Mutating a minibinder against a Streptomyces allene oxide cyclase barrel-like protein

The surface covered by this 79-residue minibinder was a stretch of beta strands and adjoining loops on an allene oxide cyclase barrel-like domain-containing protein from Streptomyces. All structures and binding outcomes here were computed, and none came from an assay.

Target sequence: MMVRRMRAVGLIGVAAATVLLAPAESSLAAGAETGRDGKTAKVIKVTNRLTRVRVLELGGPQPSVGNETIGSGDILDARGKVIGSFAVECTVTQHEPPVTMLQCLSVLDLPEGQIMFHSRQKAGENPTAAVTGGTGAYVGAGGTATFVDLGNREQAVTITLTAKR

Starting binder: SKMTKKEFALYMKKVYPELLEKELPDVDFDKLNENTPEEELKEYVEALQEKFGKFEGFGKMQMQQMLPKAVLKILGLDN

A model of the two together, with the target as the first chain:
């Protein structure tokens, strides 16, 4: 019963100015890992806490292609302090039980900017997503991220950003 | 239109047999069939509800993505 899936959506409101000061201390609960050629990959670790979910259905008794699940909530630092917000949108692209395939888009709205993610994943499994870009401090961002369900509405997020060239 | 307890238990057995073997070792789903008496169905349904009906957050969202509404209703995950 370990592996479950999620995600998607859209637009996230901007954090208040006071959050910018605190997040500089917290949102960078990240380690650096030296990669090949001496370049350093940046690692960011946060926790997503889901506060709202909505399922949008096309109808019928079974989940069907085109159904969407929209989730949103808070981003927590290592100390459990809210430092931002996230949203995720997943579209069912295949439903052939026991297999349900999803395409998911998510955005983490952090004090220094937004990081954007995209994945194809099997529902019920912890995904790995591509970092598809960002804003603010994260303009030009690339890399990967893992999203691990922790239970209790929480999900561990590990983002590995590739070094900028 | 409503799914009976028997239909629910047989659906889970038919569609997710490997999950049941790994997640519910204390209940022998191989013995579950269309002739299973009502009192024995209760054991299967309660085991499924105990294991799968406690999901909150991301786990619940994933169940909602995978399972029919009638199944979700019996598990208590339809909202």
């Amino acid at each position: 019963m370990m592996v479950r899936r999620m995600r998607a959506v859209g637009l996230i409101g901007v954090a208040a100015a006071t959050v910018l000061l605190a997040p500089a201390e917290s949102s960078l609960a990240a380690g650096a890992e030296t990669g090949r050629d001496g370049k350093t990959a940046k690692v960011i670790k946060v926790t997503n806490r889901l506060t709202r979910v909505r399922v949008l259905e096309l109808g019928g008794p079974q989940p069907s292609v085109g159904n969407e699940t929209i989730g949103s909530g808070d981003i927590l630092d290592a100390r459990g302090k809210v430092i931002g917000s996230f949203a995720v949108e997943c579209t069912v692209t295949q439903h052939e039980p026991p297999v349900t395939m999803l395409q998911c888009l998510s955005v983490l709205d952090l004090p220094e900017g937004q990081i954007m993610f995209h994945s194809r994943q099997k529902a019920g499994e912890n995904p790995t997503a591509a970092v598809t870009g960002g804003t603010g401090a994260y303009v030009g961002a690339g890399g990967t991220a893992t999203f691990v369900d922790l239970g209790n509405r929480e999900q561990a997020v590990t983002i590995t950003l590739t070094a900028k060239r | 239109s409503k799914m009976t307890k028997k239909e629910f238990a047989l659906y889970m057995k038919k569609v997710y047999p490997e999950l049941l073997e790994k997640e519910l070792p204390d209940v022998d789903f191989d013995k579950l069939n269309e002739n299973t008496p009502e009192e024995e169905l209760k054991e299967y349904v309660e085991a499924l509800q105990e294991k799968f009906g406690k999901f909150e957050g991301f786990g619940k969202m994933q169940m909602q993505q995978m399972l029919p509404k009638a199944v979700l209703k019996i598990l208590g995950l339809d909202n």

The binder's fourth helix lay across the strands, near target L50, V53, V55, T69, F86 and L102. Each mutant was made from and compared with the template, meaning the best design up to that point. All mutations were in the binder.

The first mutant, G57P, changed a loop glycine that grazed target L50 and R153. The modelled interaction got much weaker, and no reliable binding arrangement emerged. Proline restricts the backbone, so it may have prevented the turn leading into helix 4.

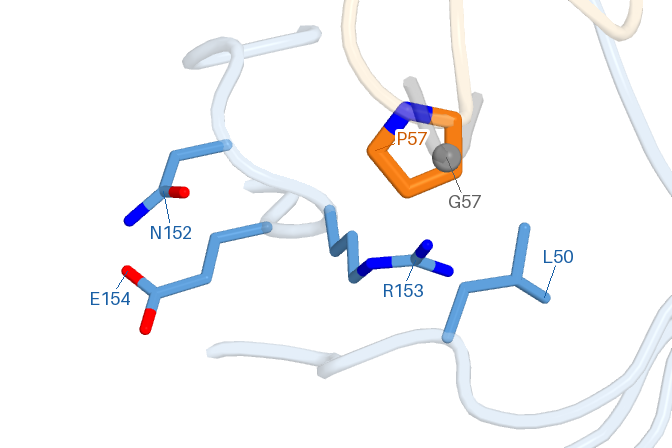
G57P is overlaid on the template's pose near target L50 and R153, with the old residue gray, the new one orange and the target's residues blue. Throughout, dashed lines are the polar contacts of just the one model drawn; the text counts only contacts that most of the models share.

P68Q replaced a loop proline that rested against the target's Q62. This was predicted to be strongly deleterious, leaving the binder's placement uncertain. Here the rigid ring may have helped to shape the loop after helix 4.

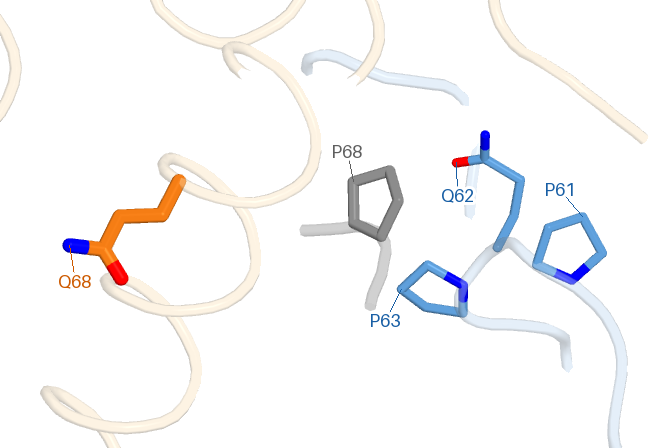
P68Q is overlaid on the template's pose beside target P61, Q62 and P63.

The binder's own Q62, in helix 4, touched target G124. With Q62L, the modelled interaction became far weaker. The binder shifted, and leucine met target I12, A123 and G124. A polar side chain probably suited this loop better, since leucine's cannot hydrogen bond to exposed backbone.

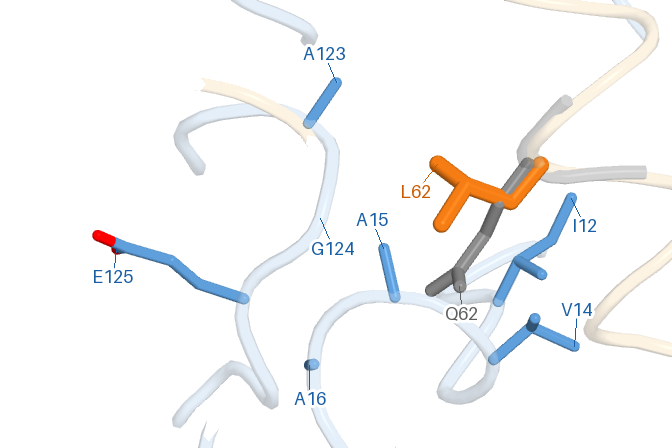
Q62L is shown with target residues including I12, A123, G124 and E125.

Q64F and M66I came together, at helix 4 positions that contacted target V55 and A123, respectively. The pair was predicted to be highly deleterious and gave no dependable pose. The bulky ring may have crowded the interface, or the beta-branched isoleucine may have strained the helix, but their effects could not be separated.

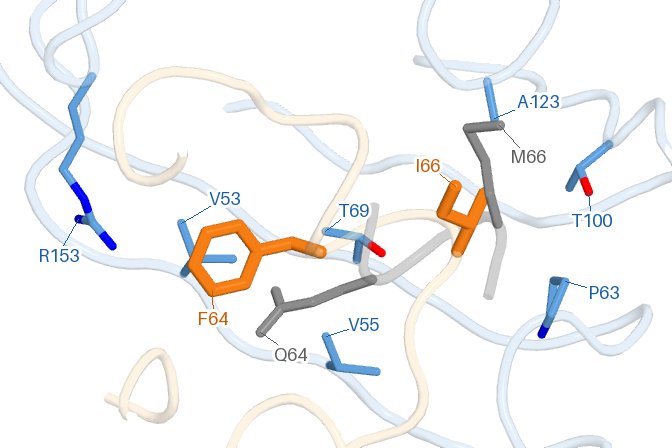
Q64F and M66I appear with target residues including V55, T69 and A123.

Another mutant combined F58M with M66Q. In helix 4, F58 nestled among target L50, F86, R153, E154 and Q155, while M66 touched target A123. The modelled interaction got weaker. In a shifted pose, M58 reached only target D149 and Q155, and Q66 stayed on A123. Binder residues 26 to 28 also picked up target V3, R4 and R5. Lost hydrophobic packing at position 58 was a plausible cost, although either mutation could have contributed.

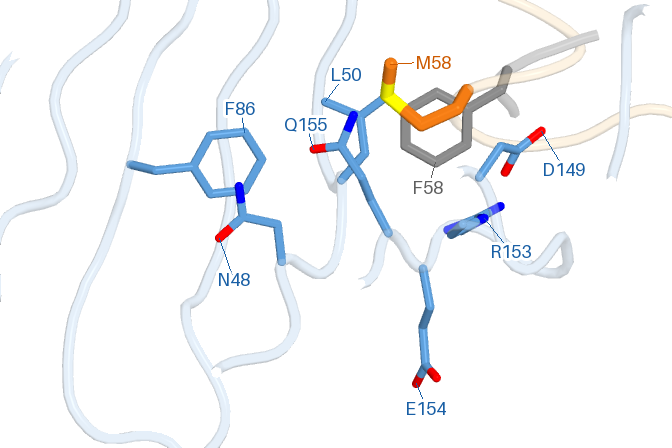
F58M from the double mutant is shown with target L50, F86, D149 and Q155.

F58M was then made alone, removing the same ring from beside target L50 and F86. Predicted binding fell sharply, and the binder had no clear position. Flexible methionine apparently could not stand in for a flat ring. The double mutant had suffered less, perhaps because of its added contacts with the target's N-terminus.

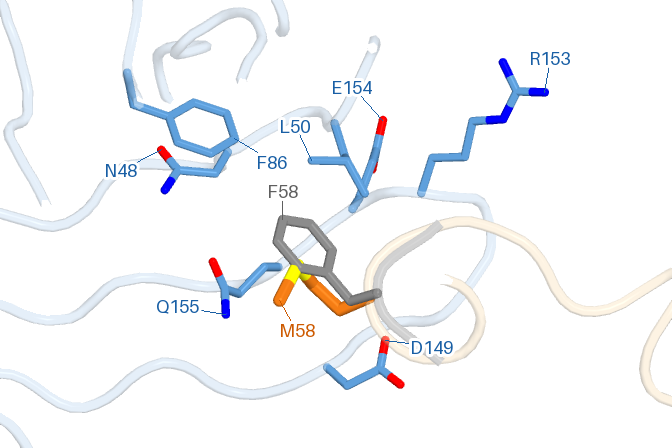
F58M alone is shown among target L50, F86, R153 and Q155.

F58L put a branched hydrophobic side chain in place of that ring at target L50 and F86. It was predicted to be severely deleterious, with no trustworthy complex. This suggested that the site needed phenylalanine's size and shape as well as its hydrophobicity.

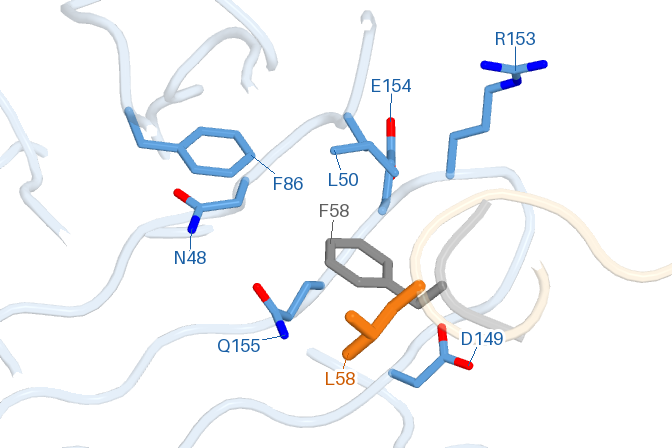
F58L appears beside target L50, F86, R153 and Q155.

G57D returned to the glycine that brushed target L50 and R153. The modelled interaction weakened greatly, and no pose could be assigned with confidence, despite the nearby arginine as a possible partner. As proline had fared similarly, the loop probably needed glycine's small size or backbone freedom.

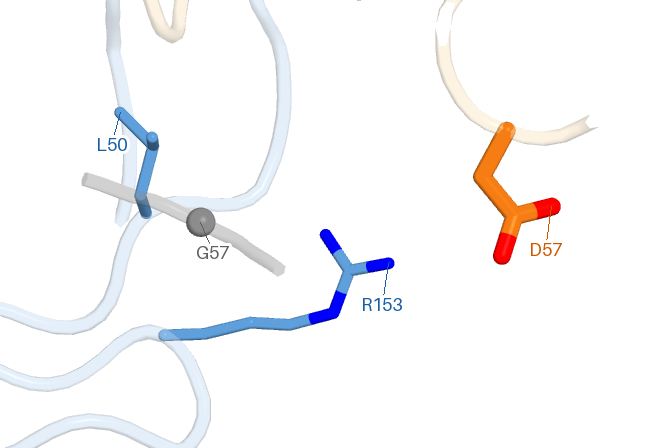
G57D is superimposed on the template's pose near target L50 and R153.

Q62E and Q65W changed two binder glutamines, the first against target G124 and the second against target T69 and L102. Together they made the modelled interaction much weaker, with no convincing placement. A partly buried charge or an oversized indole could have been responsible, but neither was tested alone.

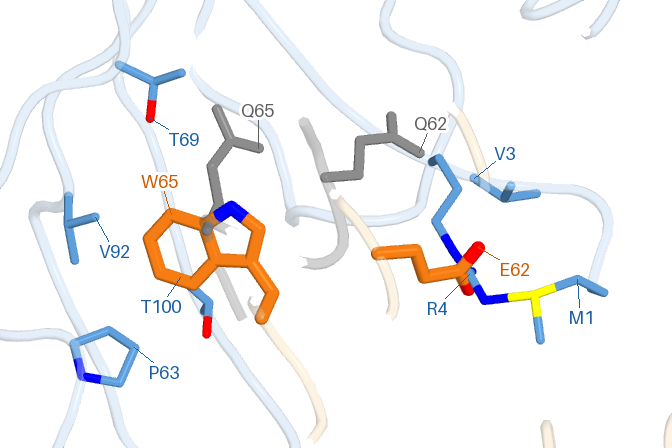
Q62E and Q65W are overlaid on the template's pose, with target residues including T69, V92 and T100.

N33S altered a loop residue that had no consistent contact with the target. It was predicted to be beneficial, and this mutant became the template. Serine made no steady contact either, but the pose shifted: binder E21 formed a salt bridge with target R5, and the backbones of P25 and D26 hydrogen bonded to that same residue. The effect was presumably indirect, perhaps through a change in the loop's shape.

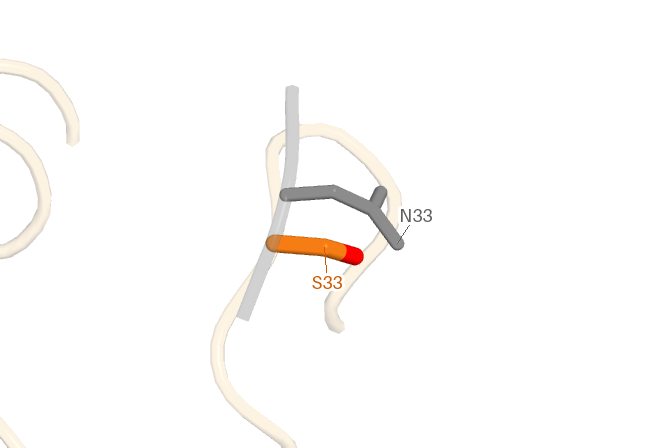
N33S is shown with no target residue close enough to draw.

On this template, F58T and Q62H replaced the ring at target L50 and F86 and the glutamine at target G124. The modelled interaction got far weaker. T58 touched only target D149 and Q155, H62 remained at G124, and the binder moved, losing its bonds to target R5. Threonine was probably too small for the site, though the histidine may have shared the blame.

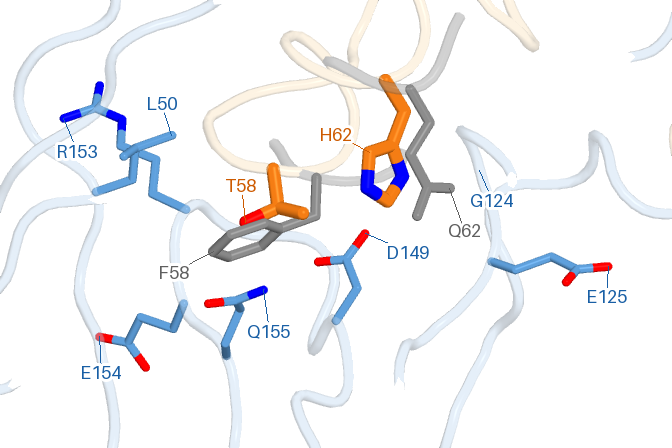
F58T and Q62H are shown with target L50, G124, D149 and Q155.

E21K reversed the charge of the helix 2 glutamate that paired with target R5. The mutation was predicted to be deleterious. Lysine found no lasting partner, the pose shifted, and backbone hydrogen bonds from binder P25, D26 and D28 to target R5 and V3 disappeared. The salt bridge had likely helped hold that segment of the target against the binder.

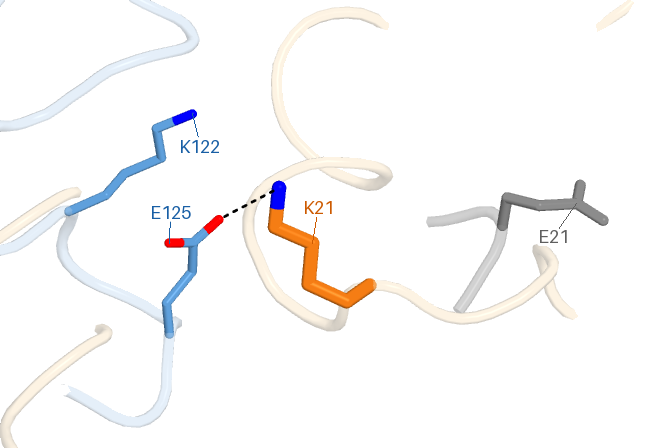
E21K is shown near target K122 and E125, with the old binder laid onto the new pose.

M66K exchanged the methionine on target A123 for lysine. The prediction was roughly neutral, so the template kept methionine. Lysine retained A123 and added target T100, while binder E56 lost its packing against target R153. Lysine's long aliphatic stem probably did much the same job as methionine.

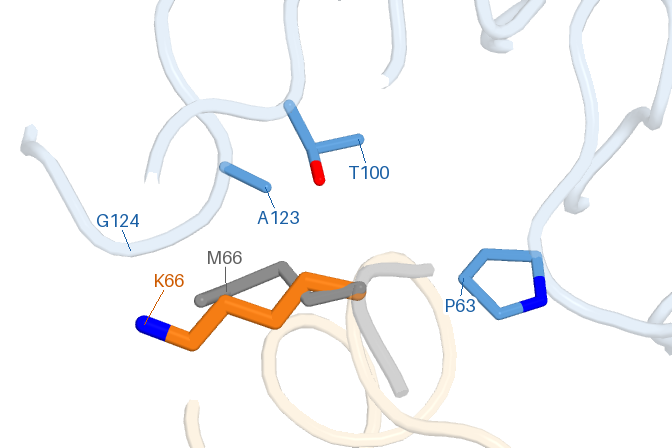
M66K appears with target P63, T100, A123 and G124.

L67K changed the neighbouring loop leucine, which only skimmed target P63. The modelled interaction became much weaker, and no reliable pose remained. So light a contact did not explain the loss; the leucine may have supported the binder's own fold.

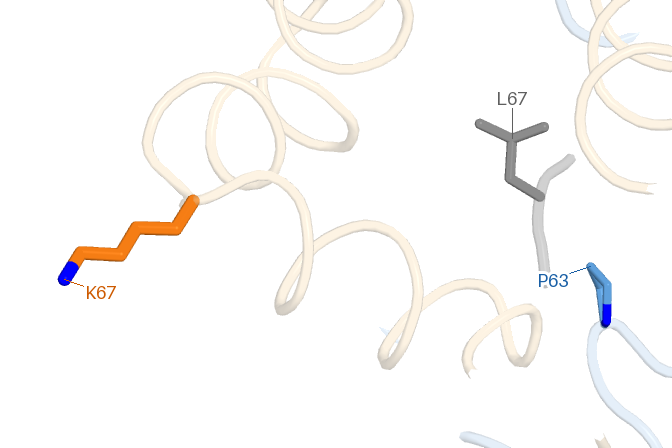
L67K is overlaid on the template's pose next to target P63.

E38D shortened an acidic residue in helix 3 that had no stable target contact. The modelled interaction got stronger, and the mutation joined N33S in the template. D38 had no steady partner either, but the binder shifted. Its P68 moved from target P63 to target Q62, and its K69 gained a backbone hydrogen bond with target P61. How the distant mutation brought this about was unclear.

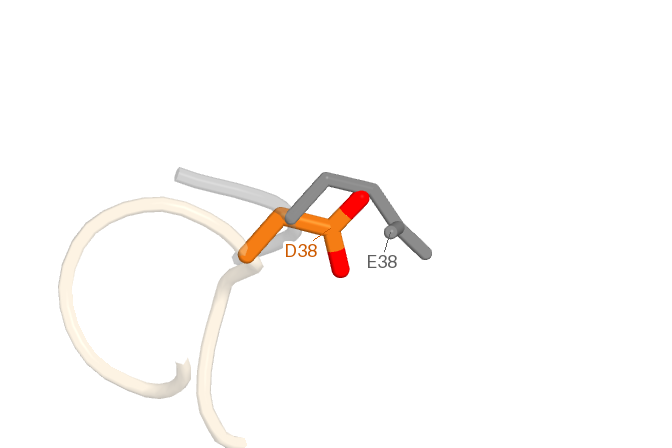
E38D is shown without target residues, as none lay near enough.

L41I and A47L changed two more helix 3 residues, neither in regular contact with the target. The pair was predicted to be beneficial, and both were carried forward. I41 still lacked a steady contact, whereas L47 reached target M1. That hydrophobic contact was a reasonable explanation, but an internal packing effect from I41 could not be excluded.

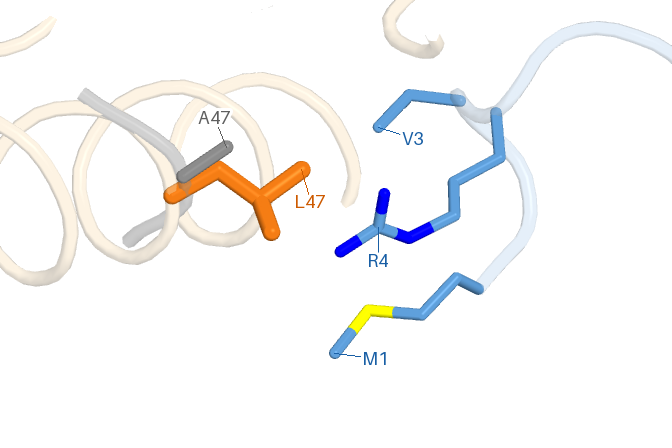
A47L is shown near target M1, V3 and R4, with the old binder laid onto the new pose.

F58H and G59I replaced the phenylalanine on target L50 and F86 and the adjacent glycine, which lightly touched target D149. The modelled interaction weakened greatly. H58 kept L50 and hydrogen bonded to target Q155 but lost F86, while I59 pressed against D149. Farther along, contacts with target V55, P61 and Q62 vanished. The more polar ring, the added bulk or both may have unseated the helix.

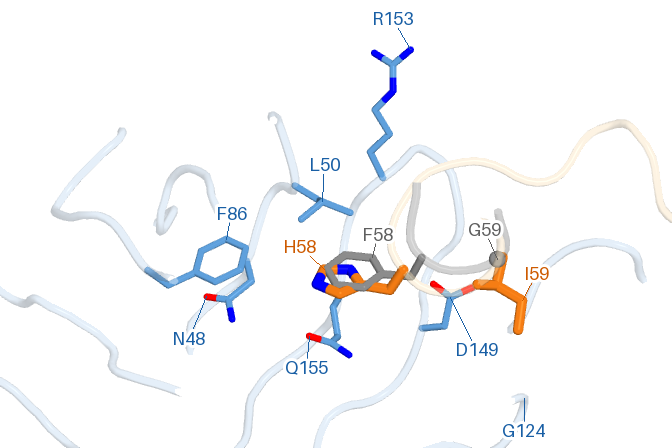
F58H and G59I appear with target L50, F86, D149 and Q155.

F58V substituted valine for the ring lying among target L50, F86 and R153 to Q155. It was predicted to be strongly deleterious and yielded no credible pose. Valine was probably too short to fill the site, and it is also a poor helix former.

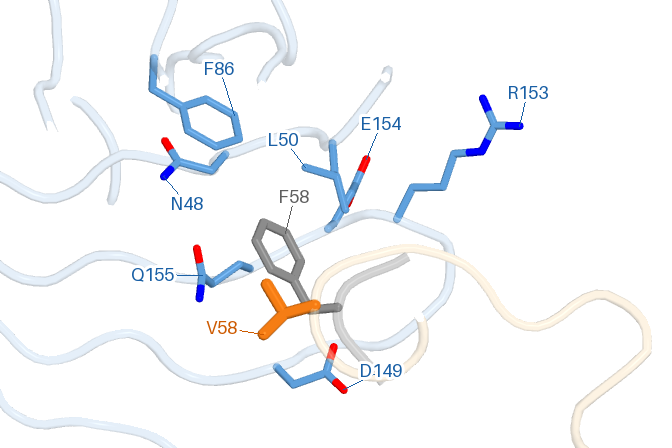
F58V is shown among target L50, F86, R153 and Q155.

The best design overall carried N33S, E38D, L41I and A47L. Its interface was modelled with confidence, and its predicted binding was far stronger than that of the starting binder.

Final binder: SKMTKKEFALYMKKVYPELLEKELPDVDFDKLSENTPDEEIKEYVELLQEKFGKFEGFGKMQMQQMLPKAVLKILGLDN

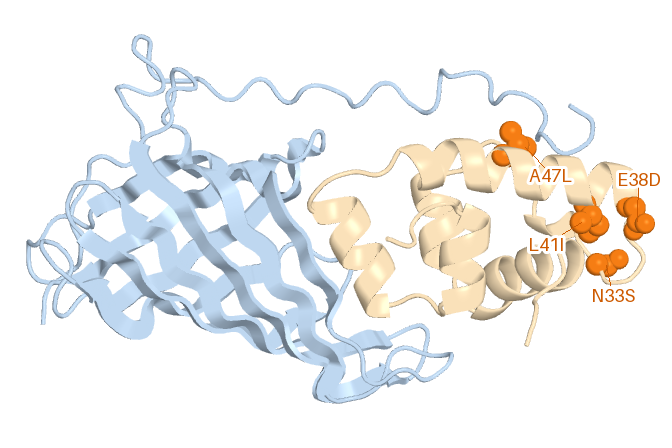
The whole final complex is shown with the target pale blue, the binder pale orange and the side chains from N33S, E38D, L41I and A47L as orange spheres.

For this target, the predictions favored keeping helix 4 and its flanking loops largely intact. The clearest preference was for phenylalanine at binder position 58, against target L50 and F86, preceded by glycine at 57. Glutamine suited binder position 62, where it finally hydrogen bonded to the backbone of target E125, and L67 and P68 were worth keeping. Position 66 accepted either methionine or lysine, both long and flexible. Evidence for binder Q64 and Q65 came only from double mutants, while M61 and the salt bridges from E56 and K69 to target R153 and E57 went untested.

The predictions also favored a second grip, on the target's N-terminus: an acidic residue at binder position 21 for target R5, loop backbone at 25 to 28 available for hydrogen bonds, and possibly a hydrophobic side chain at 47 for target M1. Every gain came from mutating positions that had no steady target contact beforehand. The changes to avoid were aliphatic replacements for F58, loss of glycine at 57, leucine at 62, glutamine at 68, and lysine at 21 or 67.